# Changing a minibinder against a Pediococcus PTS EIIA protein

The target is a PTS EIIA type-4 domain-containing protein from Pediococcus.

Target sequence: MKYDVCIVGHGNFPDGVESAMKLLVGCEGDITRFNLDQNTTHDQFHDEVKKYLEEHPNVIVFADMTGGAPYQITAELILDAQRENQYILSSVSMNVVLDVYLKNSMDQLNPDNIVETFEHVIAESNKLTMVTPNKTSFEEDDIEEGFI

Starting binder: SEYVKMTKGELAELTQDLIDDKKVSPDPKYVLRLMLRALSEEGDEDKVIAVKKELLEFIASKV

Backbone model:
């Protein structure tokens, strides 16, 4: 099943994510964006997103910040409408957006287990959130070689 | 958006061939590895899927 893709967030977050996606996978005009910035009131943002969700019954929305206004407005609209096949993923990394977008582009999203798929993508992405250097970056020995 | 029909196996083979190409830089290889993982997680290699044409064209332009 195929989903429309939408990004919501503060300032240029949605435009910035699309900019990175363009470099990585060459997407053009495939990602709808709603930016909450100084040019958009919360009421205008709400009304635009509501209209978009009414017109797009199969959609995956990515939000910059769980608990931020773009997330809260969009999540409330999705939950209140109780539409099947509308989802929001929040506090997303670039890895999550990329992985889900590629799966969607290759017809690899199944409505019967899509929430489990999202949870797995998020869990794998969290493993990639790291600091460098870390406590082990300066070790001379490989820990696994200690068994050989 | 335009779509191309192919089997999962055909896309997985193309993806693997591009991963093995020494001339492909790290960012395209990262994308190709994500694609191959998605194509390997489920299902019948003979299943026909609809693939975004823009994705295929972009990947082809990077090799």
């Amino acid at each position: 099943m195929k989903y429309d893709v939408c990004i919501v967030g503060h300032g240029n977050f949605p435009d910035g994510v699309e900019s990175a996606m363009k470099l990585l996978v060459g997407c053009e005009g495939d990602i709808t964006r709603f930016n909450l910035d100084q040019n958009t009131t919360h009421d205008q943002f709400h009304d635009e997103v509501k209209k978009y969700l009414e017109e797009h019954p199969n959609v995956i929305v990515f939000a910059d910040m769980t608990g931020g206004a773009p997330y809260q407005i969009t999540a409330e609209l999705i939950l209140d409408a109780q539409r099947e096949n509308q989802y929001i993923l929040s506090s997303v990394s670039m890895n999550v957006v990329l992985d889900v977008y590629l799966k969607n582009s290759m017809d690899q999203l199944n409505p019967d287990n899509i929430v489990e798929t999202f949870e797995h993508v998020i869990a794998e992405s969290n493993k990639l959130t790291m600091v460098t250097p870390n406590k082990t970056s300066f070790e001379e020995d490989d820990i696994e070689e200690g068994f050989i | 958006s335009e779509y191309v029909k192919m089997t999962k196996g055909e896309l997985a083979e193309l993806t693997q061939d591009l991963i093995d190409d020494k001339k492909v830089s790290p960012d395209p290889k990262y994308v190709l590895r994500l694609m191959l993982r998605a194509l390997s997680e489920e299902g019948d290699e003979d299943k026909v899927i609809a693939v975004k044409k823009e994705l295929l064209e972009f990947i082809a332009s990077k090799v």

All structures and all shifts in binding described here are computed predictions, unconfirmed by measurement.

## Round 1: V51Q and F58L

What V51Q and F58L do, basically, is reduce predicted binding. In the binder's third helix, F58 lies against target L24, V25 and G26, whereas the smaller leucine reaches only V25. In the second strand, V51 grazes target S105 and M106, and glutamine grazes only M106.

Binder K47 gains a salt bridge and a hydrogen bond to target D107, but binder Y3, V31 and L39 lose touch with target K2, L24 and Q108, respectively. Thinner hydrophobic coverage may explain the loss. The starting design remains the incumbent.

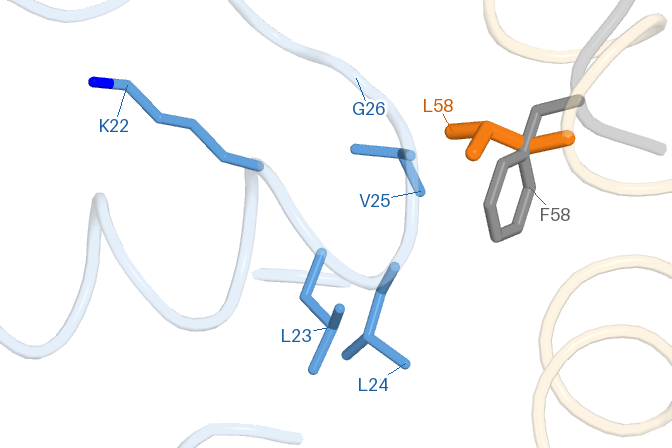
F58L near target L24, V25 and G26, with the old binder laid onto the new pose, the old side chain gray, the new one orange and target residues blue. These views use one predicted model apiece and draw its polar contacts as dashes; a bond that most other predictions lack is treated as absent in the text.

## Round 2: A50L and V51E

With A50L and V51E, interaction with the target is predicted to be strongly disfavored. Binder A50 hydrogen-bonds through the backbone to target K2, but the variant has no reliable placement. Leucine may crowd this strand, or glutamate may bring unwelcome charge near target M106. Neither change is kept.

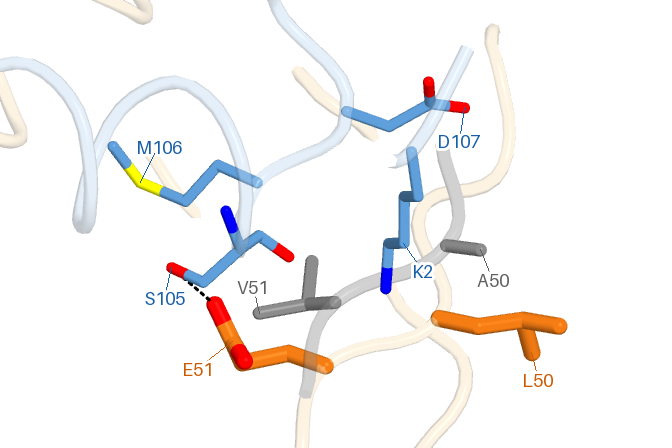
A50L and V51E near target K2, S105, M106 and D107.

## Round 3: I49R and L55Q

Carrying I49R and L55Q, the binder is predicted to bind far worse than the incumbent. Strand residue I49 only skims target M106, D107 and Q108, while L55, in the third helix, rests on target L102. The variant cannot be docked with confidence. A polar amide is plausibly a poor partner for L102, although the arginine may also contribute.

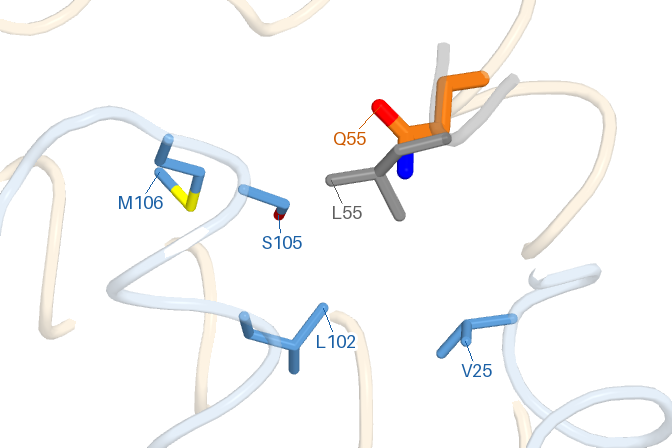
L55Q near target V25, L102, S105 and M106.

## Round 4: A38L and E54L

The predicted effect of A38L and E54L on binding is strongly unfavorable. A38, in the binder's second helix, touches target K103, and E54, in the third, sits near the like-charged target D30. Removing that repulsion might seem helpful, yet no dependable pose emerges. Leucine may be too large at 38, or the glutamate may matter in ways these contacts do not show.

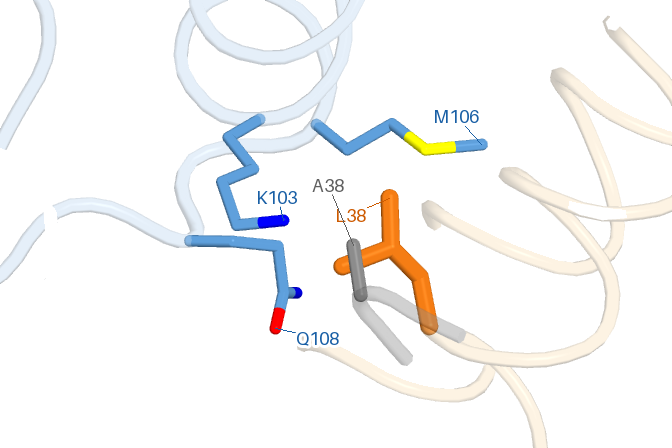
A38L near target K103, M106 and Q108.

## Round 5: Y30W and E42V

Together, Y30W and E42V sharply reduce predicted binding and leave the pose uncertain. In the binder's second helix, Y30 hydrogen-bonds to target N95 and leans on L98, while loop residue E42 has only marginal contact with target N113. Tryptophan is bulkier and lacks the tyrosine hydroxyl, which makes it the likelier, though unproven, cause.

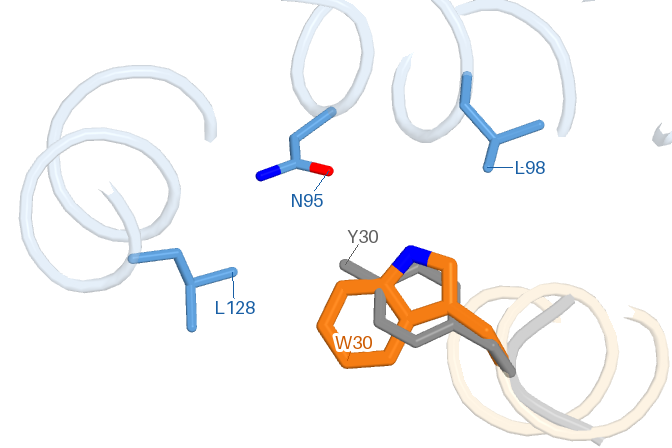
Y30W near target N95, L98 and L128.

## Round 6: I49Y and V51S

In the I49Y and V51S variant, the modelled interaction is heavily disfavored, and no convincing pose is found. Both original side chains make only glancing contact around target M106, which does little to explain the result. Isoleucine and valine are β-branched and suit strands, so replacing both may unsettle the binder's own structure.

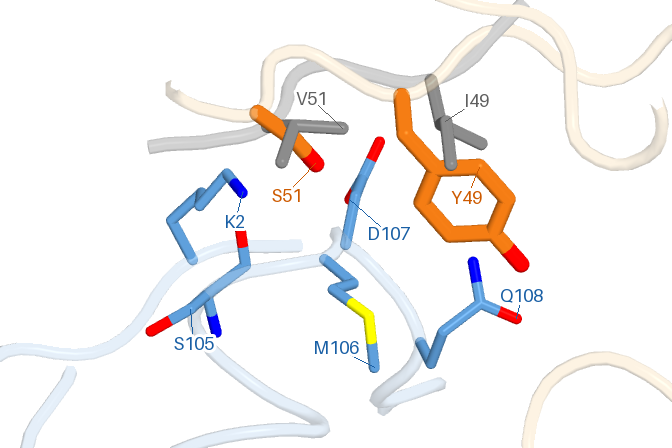
I49Y and V51S near target K2 and S105 through Q108, with the variant laid onto the earlier design's pose.

## Round 7: Y30E and L55K

With Y30E and L55K, the binder is expected to bind much worse than the incumbent. Charges replace the ring that covers target L98 and the leucine that meets target L102, and the variant finds no trustworthy position. Burying charge against these nonpolar residues is probably costly, though the two effects cannot be separated.

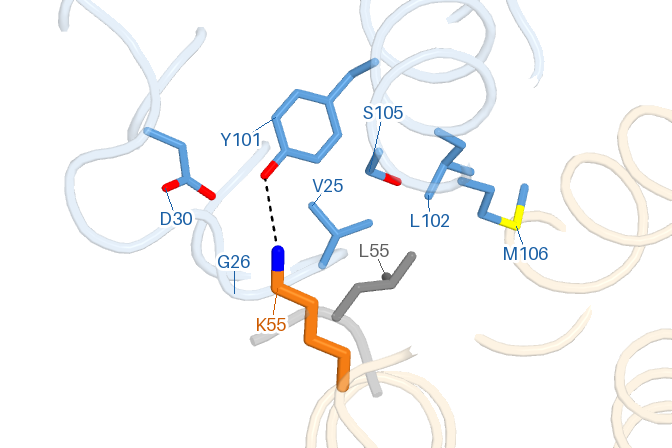
L55K near target V25, Y101, L102 and M106.

## Round 8: E41K and F58W

The computed effect of E41K and F58W on binding is unfavorable. Binder loop residue E41 forms a salt bridge with target K103, while lysine holds no lasting contact. W58 keeps target V25 and hydrogen-bonds to the L24 backbone, but gives up the phenylalanine's packing against L24 and G26.

Binder V31 also loses target L24, and binder L55 shifts from target L102 to M106. Both the lost charge pair and the looser hydrophobic fit may count. The starting design stays.

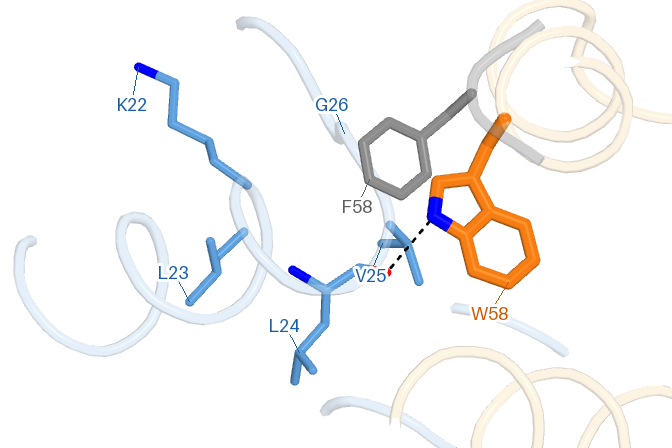
F58W near target L23, L24, V25 and G26.

## Round 9: V31F and R37N

V31F and R37N cut predicted binding steeply, leaving no credible pose. Both sit in the binder's second helix, where V31 nestles among target L24, V25 and L102 and R37 has no consistent partner. A phenyl ring may overfill the space that valine occupies, while asparagine may weaken the helix.

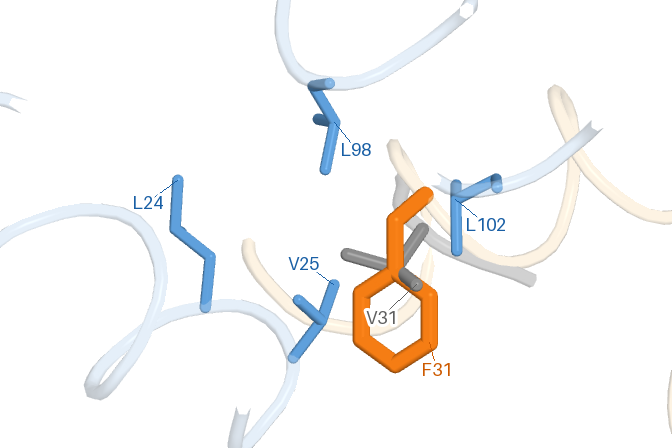
V31F near target L24, V25, L98 and L102.

## Round 10: L39F and L55M

Under L39F and L55M, interaction with the target is predicted to be disfavored. In the binder's second helix, L39 touches target M106 and Q108, but phenylalanine keeps only M106. M55 retains target L102 and adds V25, and binder F58 gains target L23.

Meanwhile, binder Y3 loses target K2, K8 loses its hydrogen bond to target Q108, and L11 leaves target M106. These losses appear to outweigh the gains, and the incumbent stands.

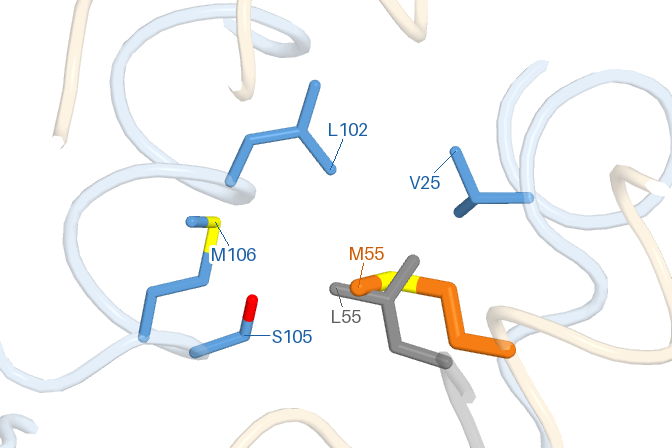
L55M near target V25, L102, S105 and M106.

## Round 11: L14F and A50S

Carrying L14F and A50S, the binder is predicted to bind better than the incumbent. Position 14, in the first helix, makes no stable target contact with either side chain. S50 keeps the backbone hydrogen bond to target K2 and adds one to target D107.

A small polar residue plausibly suits this spot between charged target residues, although F14 could help from within the binder's fold. Both changes are carried forward in the new incumbent.

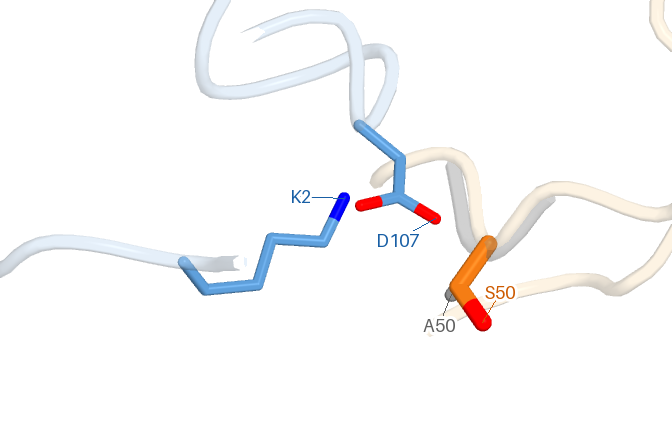
A50S near target K2 and D107.

## Round 12: M35L and E41D

The predicted effect of M35L and E41D is a large loss of binding, with the pose unresolved. M35, in the binder's second helix, spans target L102 and M106, and branched leucine may fit there less well than flexible methionine. E41 only brushes target K103 in the current incumbent, and the shorter aspartate would have less reach. Both changes are dropped.

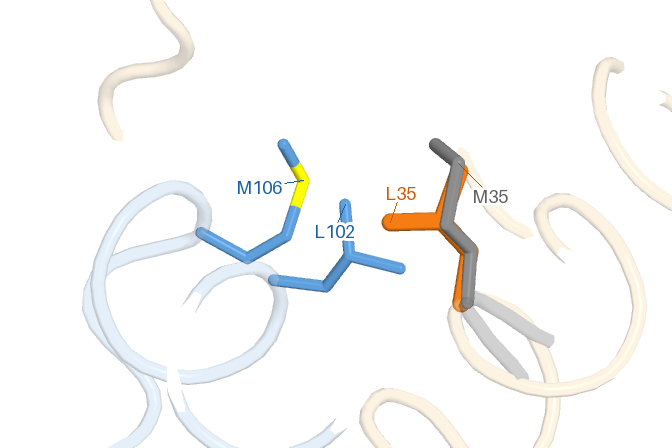
M35L near target L102 and M106.

## Round 13: L11W and I49Y

What L11W and I49Y do is greatly reduce predicted binding. L11, in the binder's first helix, rests against target M106, whereas tryptophan makes no sustained contact. Y49 now lies against target Q108, but binder K8 and L39 both lose that residue, and binder V31 loses target L24. The larger rings may disrupt the fit around target M106 and Q108.

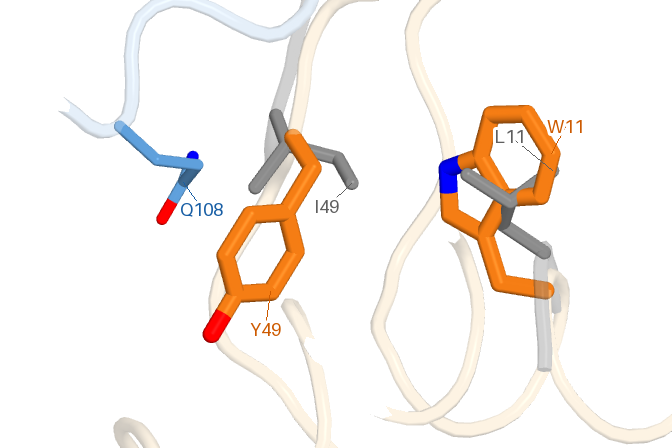
L11W and I49Y with target Q108, the old binder laid onto the new pose.

## Round 14: L39Y and E54Y

With L39Y and E54Y, the computed interaction is strongly disfavored, and the binder cannot be placed reliably. In the incumbent, L39 meets target M106 and Q108. E54, though still near target D30, lies along target C27 and E28 and hydrogen-bonds to the E28 backbone. Tyrosine may be too bulky at either site.

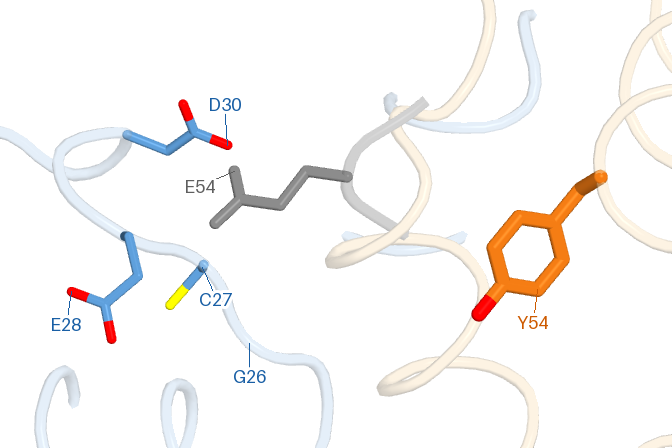
E54Y near target G26, C27, E28 and D30, with the variant laid onto the earlier design's pose.

## Round 15: A12S and E54K

Carrying A12S and E54K, the binder is predicted to bind far worse than the incumbent. Position 12, in the first helix, has no regular target contact before or after. Lysine at 54 might be expected to pair with target D30, but the binder adopts a different pose and K54 lies against target M106. The glutamate's hold on the target E28 backbone may matter more than the nearby like charge.

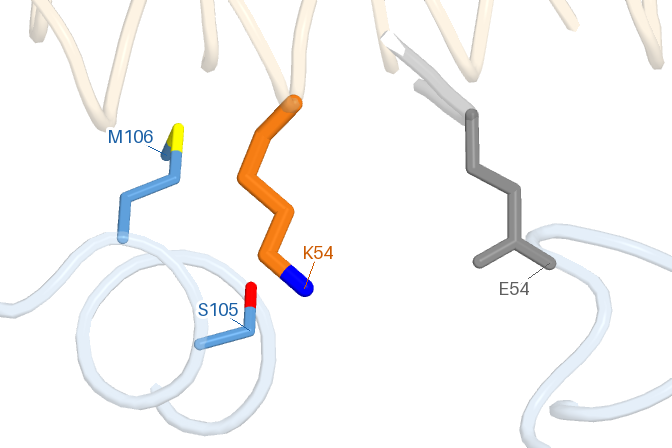
E54K near target S105 and M106, with the old binder laid onto the new pose.

## Round 16: A38T and D46N

The predicted effect of A38T and D46N on binding is favorable. Where A38 only touches target K103, threonine also hydrogen-bonds to it and reaches target M106 and Q108. Binder R37 gains a salt bridge with target E124. Loop position 46 has no persistent target contact in either form.

Threonine seems to add useful volume and a hydroxyl without the bulk of leucine, though an indirect contribution from N46 remains possible. Both changes are kept.

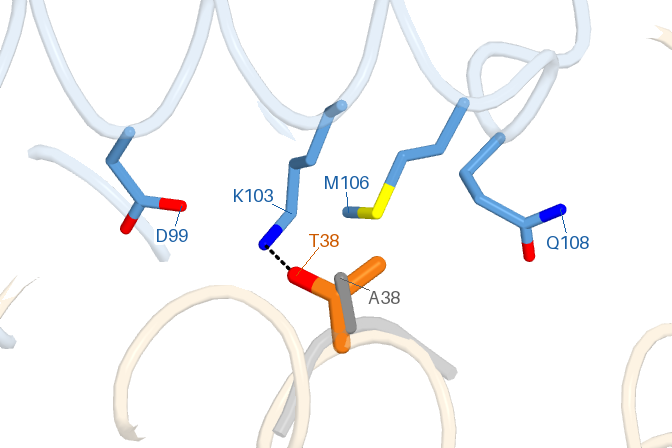
A38T near target D99, K103, M106 and Q108.

## What this target wants from a binder

The best design overall carries L14F, A38T, D46N and A50S. It is predicted to bind better than the starting design, with a confidently modelled interface.

Final binder: SEYVKMTKGELAEFTQDLIDDKKVSPDPKYVLRLMLRTLSEEGDENKVISVKKELLEFIASKV

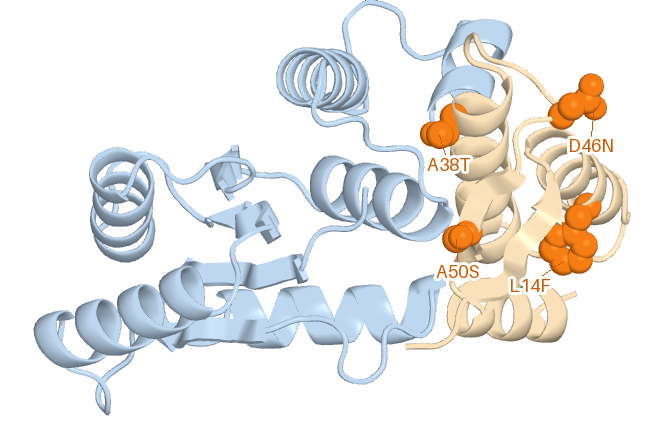
The whole final complex, with the target pale blue, the binder pale orange and side chains that differ from the start as orange spheres.

The predictions favor a closely fitted hydrophobic center. Binder V31, L34, M35, L55 and F58 together cover target L23, L24, V25, L98 and L102, while binder L11, M35 and L39 meet target M106. That suggests a compact side chain at 31, a flexible nonpolar one at 35, leucine at 11, 39 and 55, and phenylalanine at 58.

Around this center, the models favor well-placed polar groups: binder Y30 at target N95, K8 at target Q108, R37 at target E124 and T38 at target K103. In the binder's second strand, S50 bonds to target K2 and D107, and K52 pairs with target D30 and the S105 backbone. Glutamate is preferred at binder position 54 over every replacement tried.

The predictions argue against large rings in place of aliphatic contacts, polar or charged residues on the hydrophobic patch, and replacing binder I49 or V51. Because every round pairs two changes, each single-position preference remains an inference.